The target was 2,5-diketo-D-gluconic acid reductase B from Gammaproteobacteria.

Target sequence: MFPVLGLGTFRLKDDAVINSVKTALELGYRAIDTAQIYENEAAIGQAISENGISRDALYITTKIWVENLSKDKLIPSLKQSLSDLQTDYVDLTLVHWPSPNDAVFC

Starting minibinder: PPLFREPGASYIAGRDQNGNPAALVVKDDRLYIRRYDEDTRTWIRVPDEDADWYVERGVLRIDIQ

Structure prediction before any mutation:
């Protein structure tokens, strides 16, 4: 079952994303969306670990950046994302290609 | 169909060469492939020797023998 409310983290880094995640969890959000290219997975992992909500209550989505989608990079890059997020899994992993929206934000 | 959830596993959803649902599953530094079996309505692990994957023009492709 997917949570109804989700937090997107595009353009949020460091304290901004930490505070946004903590506030969202306090407000009842249980879905968090990130990506490798956002460079905020470690901050998100920190915010989750400091909140005390069980991992199985959360739905975390990340995205594999296109340069990491290859036989020699996929597992190492996902392993780094999981380490940063302080979890041994994510609930959904998407393939992430550059798009007009991503170009604006990146 | 919905992906089943396996503790400690991360999923990348795709389709096999016949358009049937399939997924890469990453767990414990290993990657394996599951396919959806319409007859049993379950996700079945495909033996490593029967499956491969690649990326074509940004789309994950999964080949199942």
């Amino acid at each position: 079952m997917f949570p109804v409310l989700g937090l997107g983290t595009f353009r949020l880094k460091d304290d901004a994303v930490i505070n946004s995640v903590k506030t969202a969890l306090e407000l009842g959000y249980r879905a968090i969306d990130t990506a490798q290219i956002y460079e905020n997975e470690a901050a998100i992992g920190q915010a989750i670990s400091e909140n005390g909500i069980s991992r199985d209550a959360l739905y975390i989505t990340t995205k594999i950046w296109v340069e990491n989608l290859s036989k020699d990079k996929l597992i190492p890059s996902l392993k780094q994302s999981l380490s940063d997020l302080q979890t041994d899994y994510v609930d959904l992993t998407l393939v992430h290609w550059p798009s007009p929206n991503d170009a604006v934000f990146c | 169909p919905p992906l089943f959830r396996e503790p400690g596993a991360s999923y990348i959803a795709g389709r096999d060469q016949n358009g049937n649902p399939a997924a890469l599953v990453v767990k414990d530094d290993r990657l394996y492939i599951r396919r959806y079996d319409e007859d049993t309505r379950t996700w079945i692990r495909v033996p490593d020797e029967d499956a491969d994957w690649y990326v074509e023009r940004g789309v994950l492709r999964i080949d199942i023998q």

All structures and binding effects described here were computed, and none was measured.

The first variant combined D29→N and G58→K in the binder, with the starting design as the reference. D29 had packed against the target's K79 and formed a salt bridge with it, while G58 had grazed target V95 and W97. Computed binding went down sharply, and no reliable bound structure emerged. The lost charge pair or the added bulk at position 58 could have been responsible.

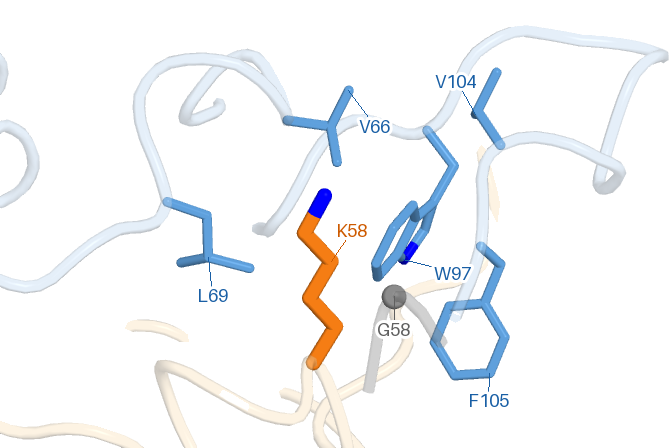
G58→K near target L69 and W97, with the old side chain in gray, the new one in orange and target residues in blue. Each close-up shows one of several predicted models, with close polar atoms joined by dashes; the discussion ignores those that don't recur across predictions.

V55→L enlarged a binder strand residue that rested on target L69. This variant was expected to be a much weaker binder, and its placement was uncertain. Leucine may have fitted poorly where the shorter, strand-favoring valine had sat.

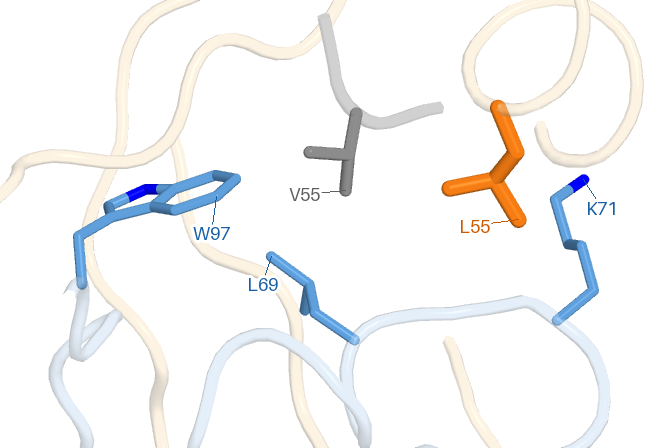
V55→L laid onto the reference pose, beside target L69, K71 and W97.

L31→E and G58→F came together. Binder L31 had packed on target I75, and G58 had lain at the edge of V95 and W97. The predicted effect was negative. Without a dependable model of the complex, neither the new charge nor the new ring could be singled out.

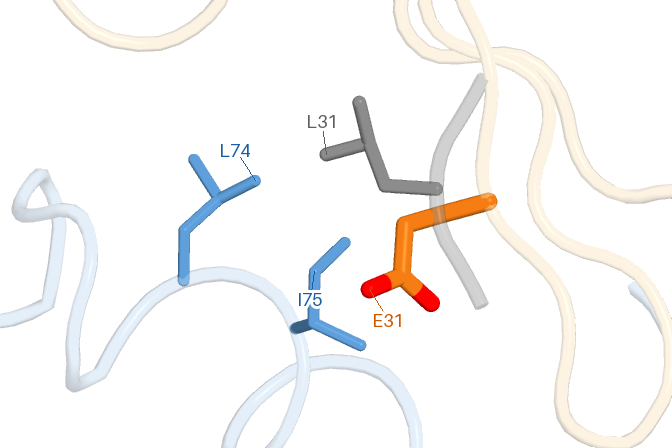
L31→E beside target L74 and I75.

L3→M altered a binder loop residue with no lasting target contact. Computed binding stayed about level, and the mutation was not kept. Methionine found no steady partner either, which probably explained the indifference.

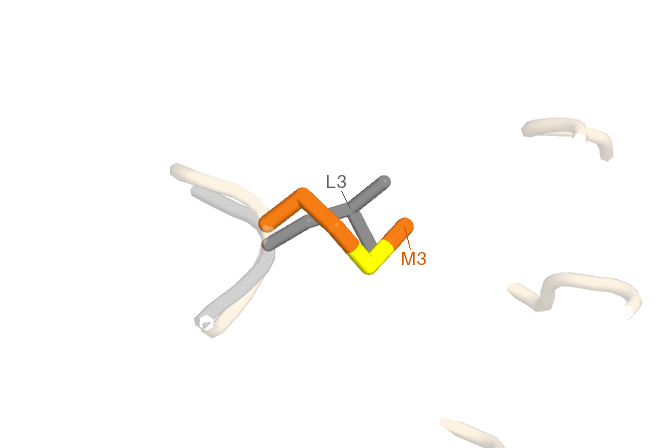
L3→M, with no target residue close enough to be drawn.

The next variant paired Y11→S with G58→E. Binder Y11 had hydrogen-bonded through its backbone to target T93, and G58 had brushed V95 and W97. The pair was expected to hurt badly, and the binder had no well-defined position. Serine could in principle make the same backbone bonds, so suspicion fell on weaker strand support or on the loss of glycine.

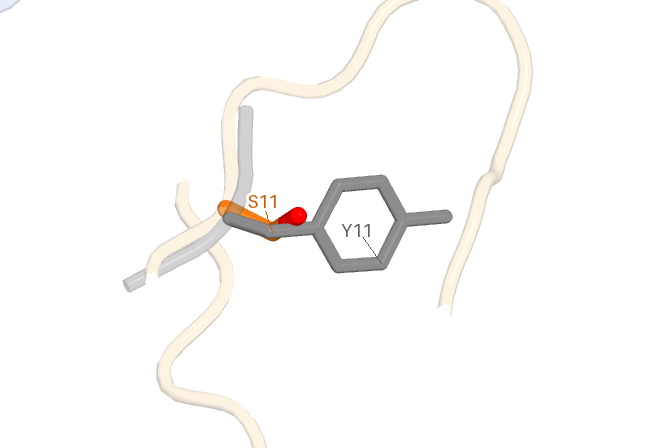
Y11→S laid onto the reference pose, with no target residue close enough to be drawn.

V59→A trimmed a binder strand residue that made no consistent contact with the target. The predicted effect was strongly negative, with no trustworthy pose. Interface contacts did not explain this; valine may have supported the binder's own fold.

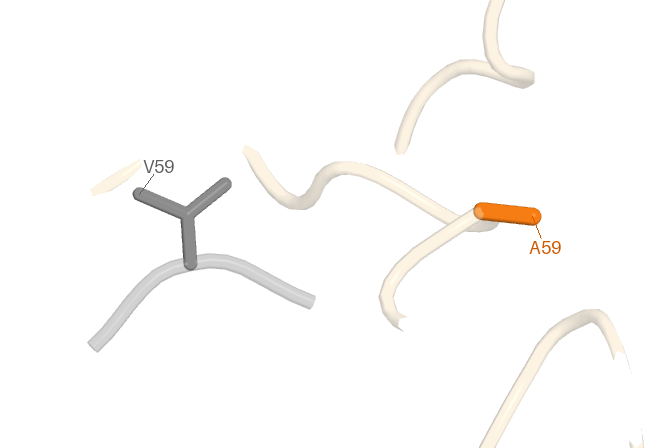
V59→A laid onto the reference pose, with no target residue near enough to show.

W53→Y replaced a binder tryptophan that lay against target S70, K71 and L74 and made a backbone hydrogen bond to K71. Computed binding fell, and the complex could not be modelled with confidence. The smaller, more polar ring probably covered this patch less well.

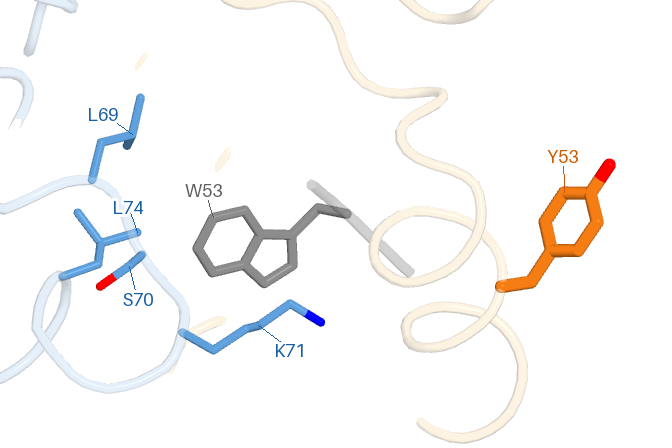
W53→Y among target L69, S70, K71 and L74.

L24→F was combined with D29→E. Binder L24 had only skimmed target L74, while D29 held the salt bridge to K79. The variant was expected to be a weaker binder, and its docking was unresolved. The negative charge had been preserved, so the acid's extra length or the phenyl ring's bulk was a plausible cause.

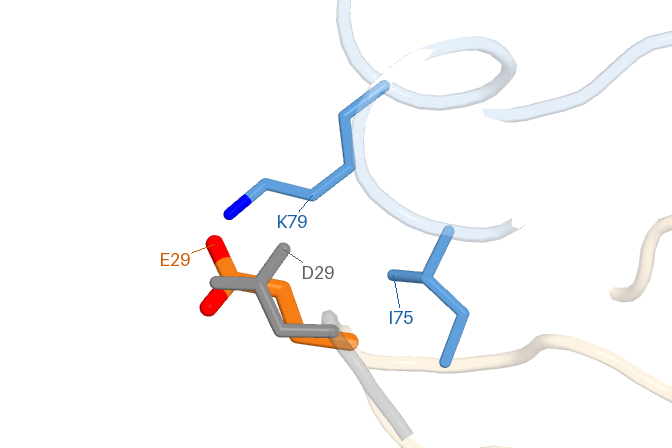
D29→E near target I75 and K79.

L31→D put a short acid in place of the binder leucine that packed on target I75. Computed binding went up, and this variant became the reference. D31 still touched I75. Elsewhere, binder I12 gained packing on target L78 and A13 gained a backbone hydrogen bond with T93, while R5 came near the like charge of target R55. Binder D29 stopped packing on K79, and W53 on S70. The benefit may have come from better seating of the binder's first strand. The earlier glutamate here had been accompanied by G58→F, so the two acids could not be compared directly.

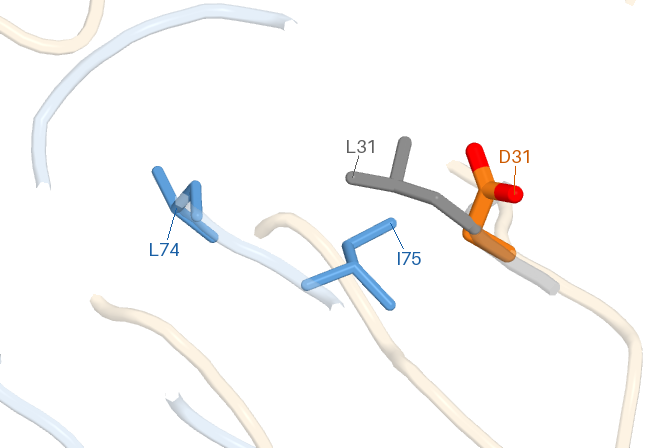
L31→D beside target L74 and I75.

V55→L was tried on the new reference, where the valine still sat on target L69. It was expected to hurt. Leucine reached S70 and L74 as well as L69, and binder Y11 gained a backbone hydrogen bond to T93. However, A13 lost its own bond to T93, and R5 left the vicinity of target R55. The larger side chain seemed to gain local contact at the cost of strand pairing.

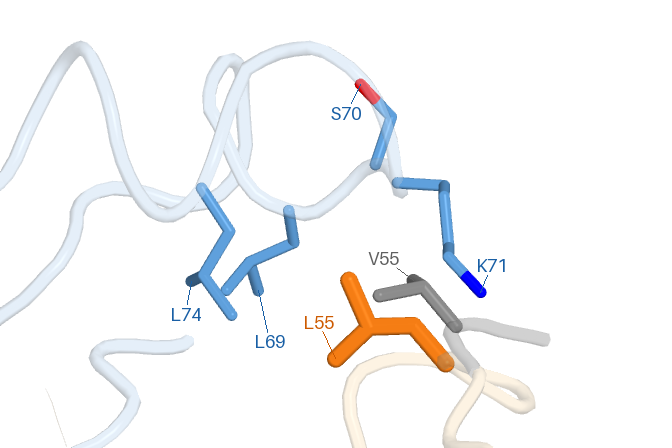
V55→L against target L69, S70, K71 and L74.

A9→Y and S10→I changed neighboring binder residues. A9 had lightly touched target Y89 and V90, and S10 had hydrogen-bonded to the V90 backbone. The variant was expected to be a far weaker binder. Y9 remained peripheral, while I10 packed on target L78, L82 and T93. The pose shifted, bringing binder R5 against D91 and L24 against L74. The added hydrophobic contact apparently did not make up for the shift and the lost hydrogen bond, though the two mutations were not separated.

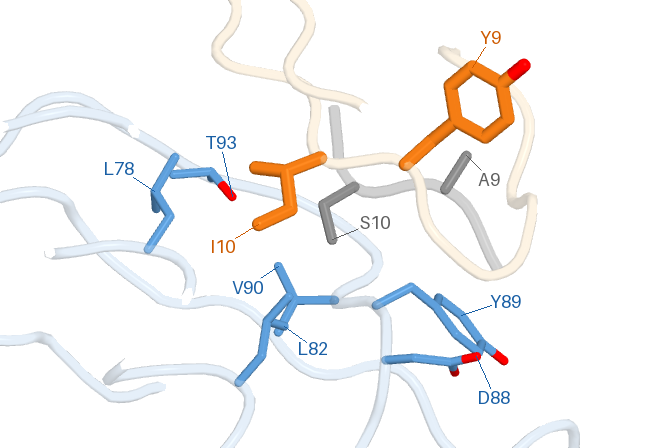
A9→Y and S10→I near target L78, L82, Y89, V90 and T93.

L60→A shortened a binder strand residue in slight contact with target V95. Computed binding dropped steeply, leaving no credible pose. So marginal a contact hardly accounted for this, and the leucine may also have braced the binder's sheet.

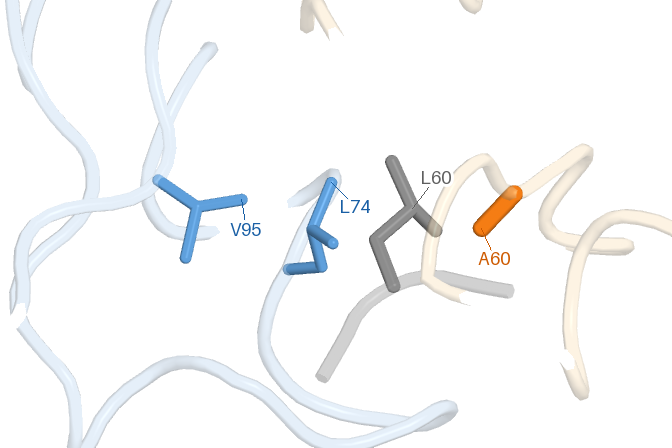
L60→A laid onto the reference pose, near target L74 and V95.

R5→F and V55→F introduced two aromatic rings. Binder R5, though close to target R55, had formed a salt bridge with D91 and hydrogen bonds to the backbone of D56 and L58; V55 had rested on L69. The predicted effect was large and negative. F5 held no steady contact, while F55 touched L69 and L74. Binder I12 lost its packing on L78, and A13 its backbone bond to T93. Both the loss of arginine's polar network and crowding at position 55 may have contributed.

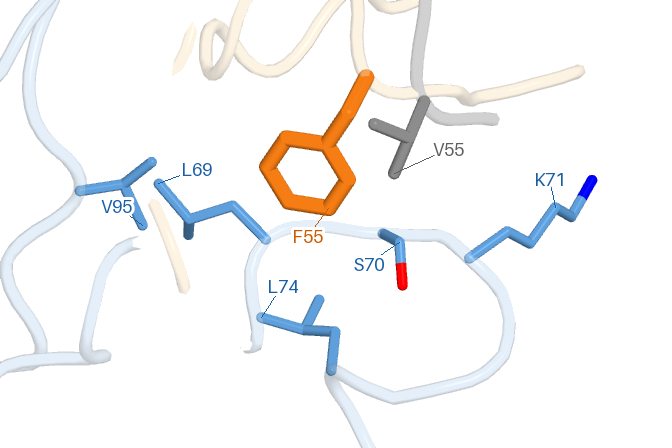
V55→F among target L69, S70, K71, L74 and V95.

G58→M gave a side chain to the binder loop glycine that grazed target L69, V95 and W97. It was expected to hurt greatly, and no convincing complex was obtained. This single mutation suggested that the loop needed glycine's small size or backbone freedom, in keeping with the earlier variants carrying lysine, phenylalanine or glutamate there.

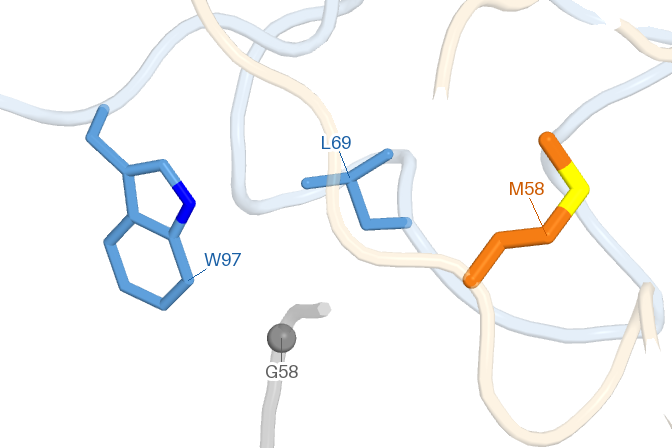
G58→M laid onto the reference pose, near target L69 and W97.

Y11→P was paired with R57→N. Binder Y11 had made a backbone hydrogen bond with the target's T93 backbone, and R57 had just reached W97. The variant was expected to be a stronger binder and took over as the reference. P11 kept the pairing with T93, added another hydrogen bond to it and packed on D91, while N57 had no stable contact. Proline lacks an amide hydrogen, so its carbonyl presumably made these bonds, and its ring may have stiffened the backbone usefully. Neither mutation was tested alone.

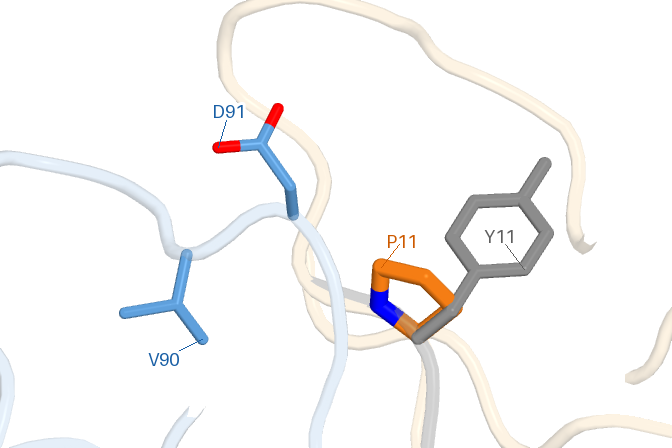
Y11→P beside target V90 and D91.

L3→M was revisited, with binder L3 now packing on target L92. The predicted effect was positive, and the mutation joined the reference. M3 also packed on L92. The contacts alone did not explain the gain, but flexible methionine may have fitted better once this loop lay against the target.

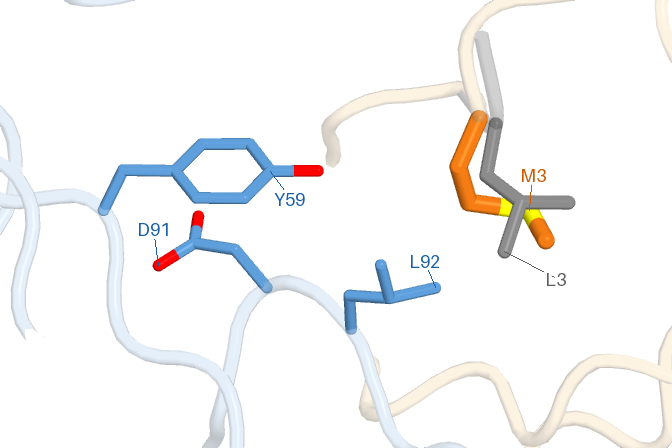
L3→M near target Y59, D91 and L92.

R5→K was combined with L60→M. Binder R5, still near target R55, had hydrogen-bonded to the M1 and L58 backbones, packed on Y59 and formed a salt bridge with D91. L60 had brushed target L74 and V95. Computed binding went down. K5 retained only the salt bridge, and M60 lightly touched L69, L74 and V95. Lysine probably could not replace arginine's broad, hydrogen-bonding guanidinium group, although L60→M may have shared the cost.

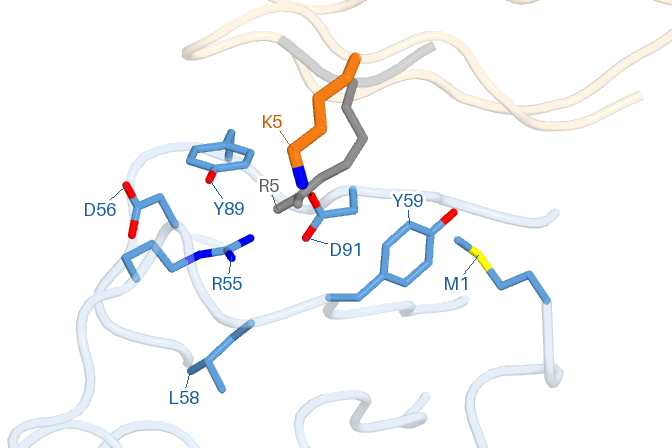
R5→K among target M1, R55, D56, L58, Y59 and D91.

The best design carried L3→M, Y11→P, L31→D and R57→N. It was expected to be a much stronger binder than the starting design, and its interface was predicted with confidence.

Final minibinder: PPMFREPGASPIAGRDQNGNPAALVVKDDRDYIRRYDEDTRTWIRVPDEDADWYVENGVLRIDIQ

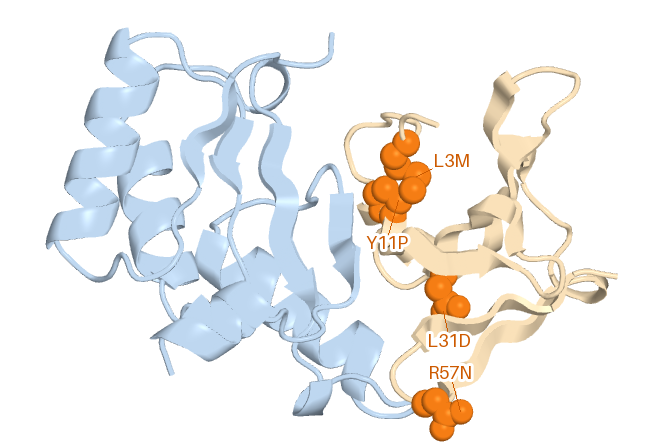
The final complex, with the target in pale blue, the binder in pale orange and side chains that differ from the start as orange spheres.

The predictions favored a binder strand paired with target T93 through the backbones of P11 and A13, with a small hydrogen-bonding residue, S10, facing V90. Hydrophobic I12 and V26 covered the target's L74, I75 and L78, while a large aromatic W53 and a compact V55 covered L69, S70, K71 and L74. Binder aspartates 29 and 52 met target K79 and K71, and aspartate was preferred to leucine at position 31, beside I75. Along target L58, Y59, D91 and L92, the models favored arginine at binder position 5 and methionine at position 3. They argued against replacing G58, enlarging V55, shrinking W53 or cutting V59 or L60 to alanine, and against extra hydrophobic contact that came with a shifted pose or weaker strand pairing.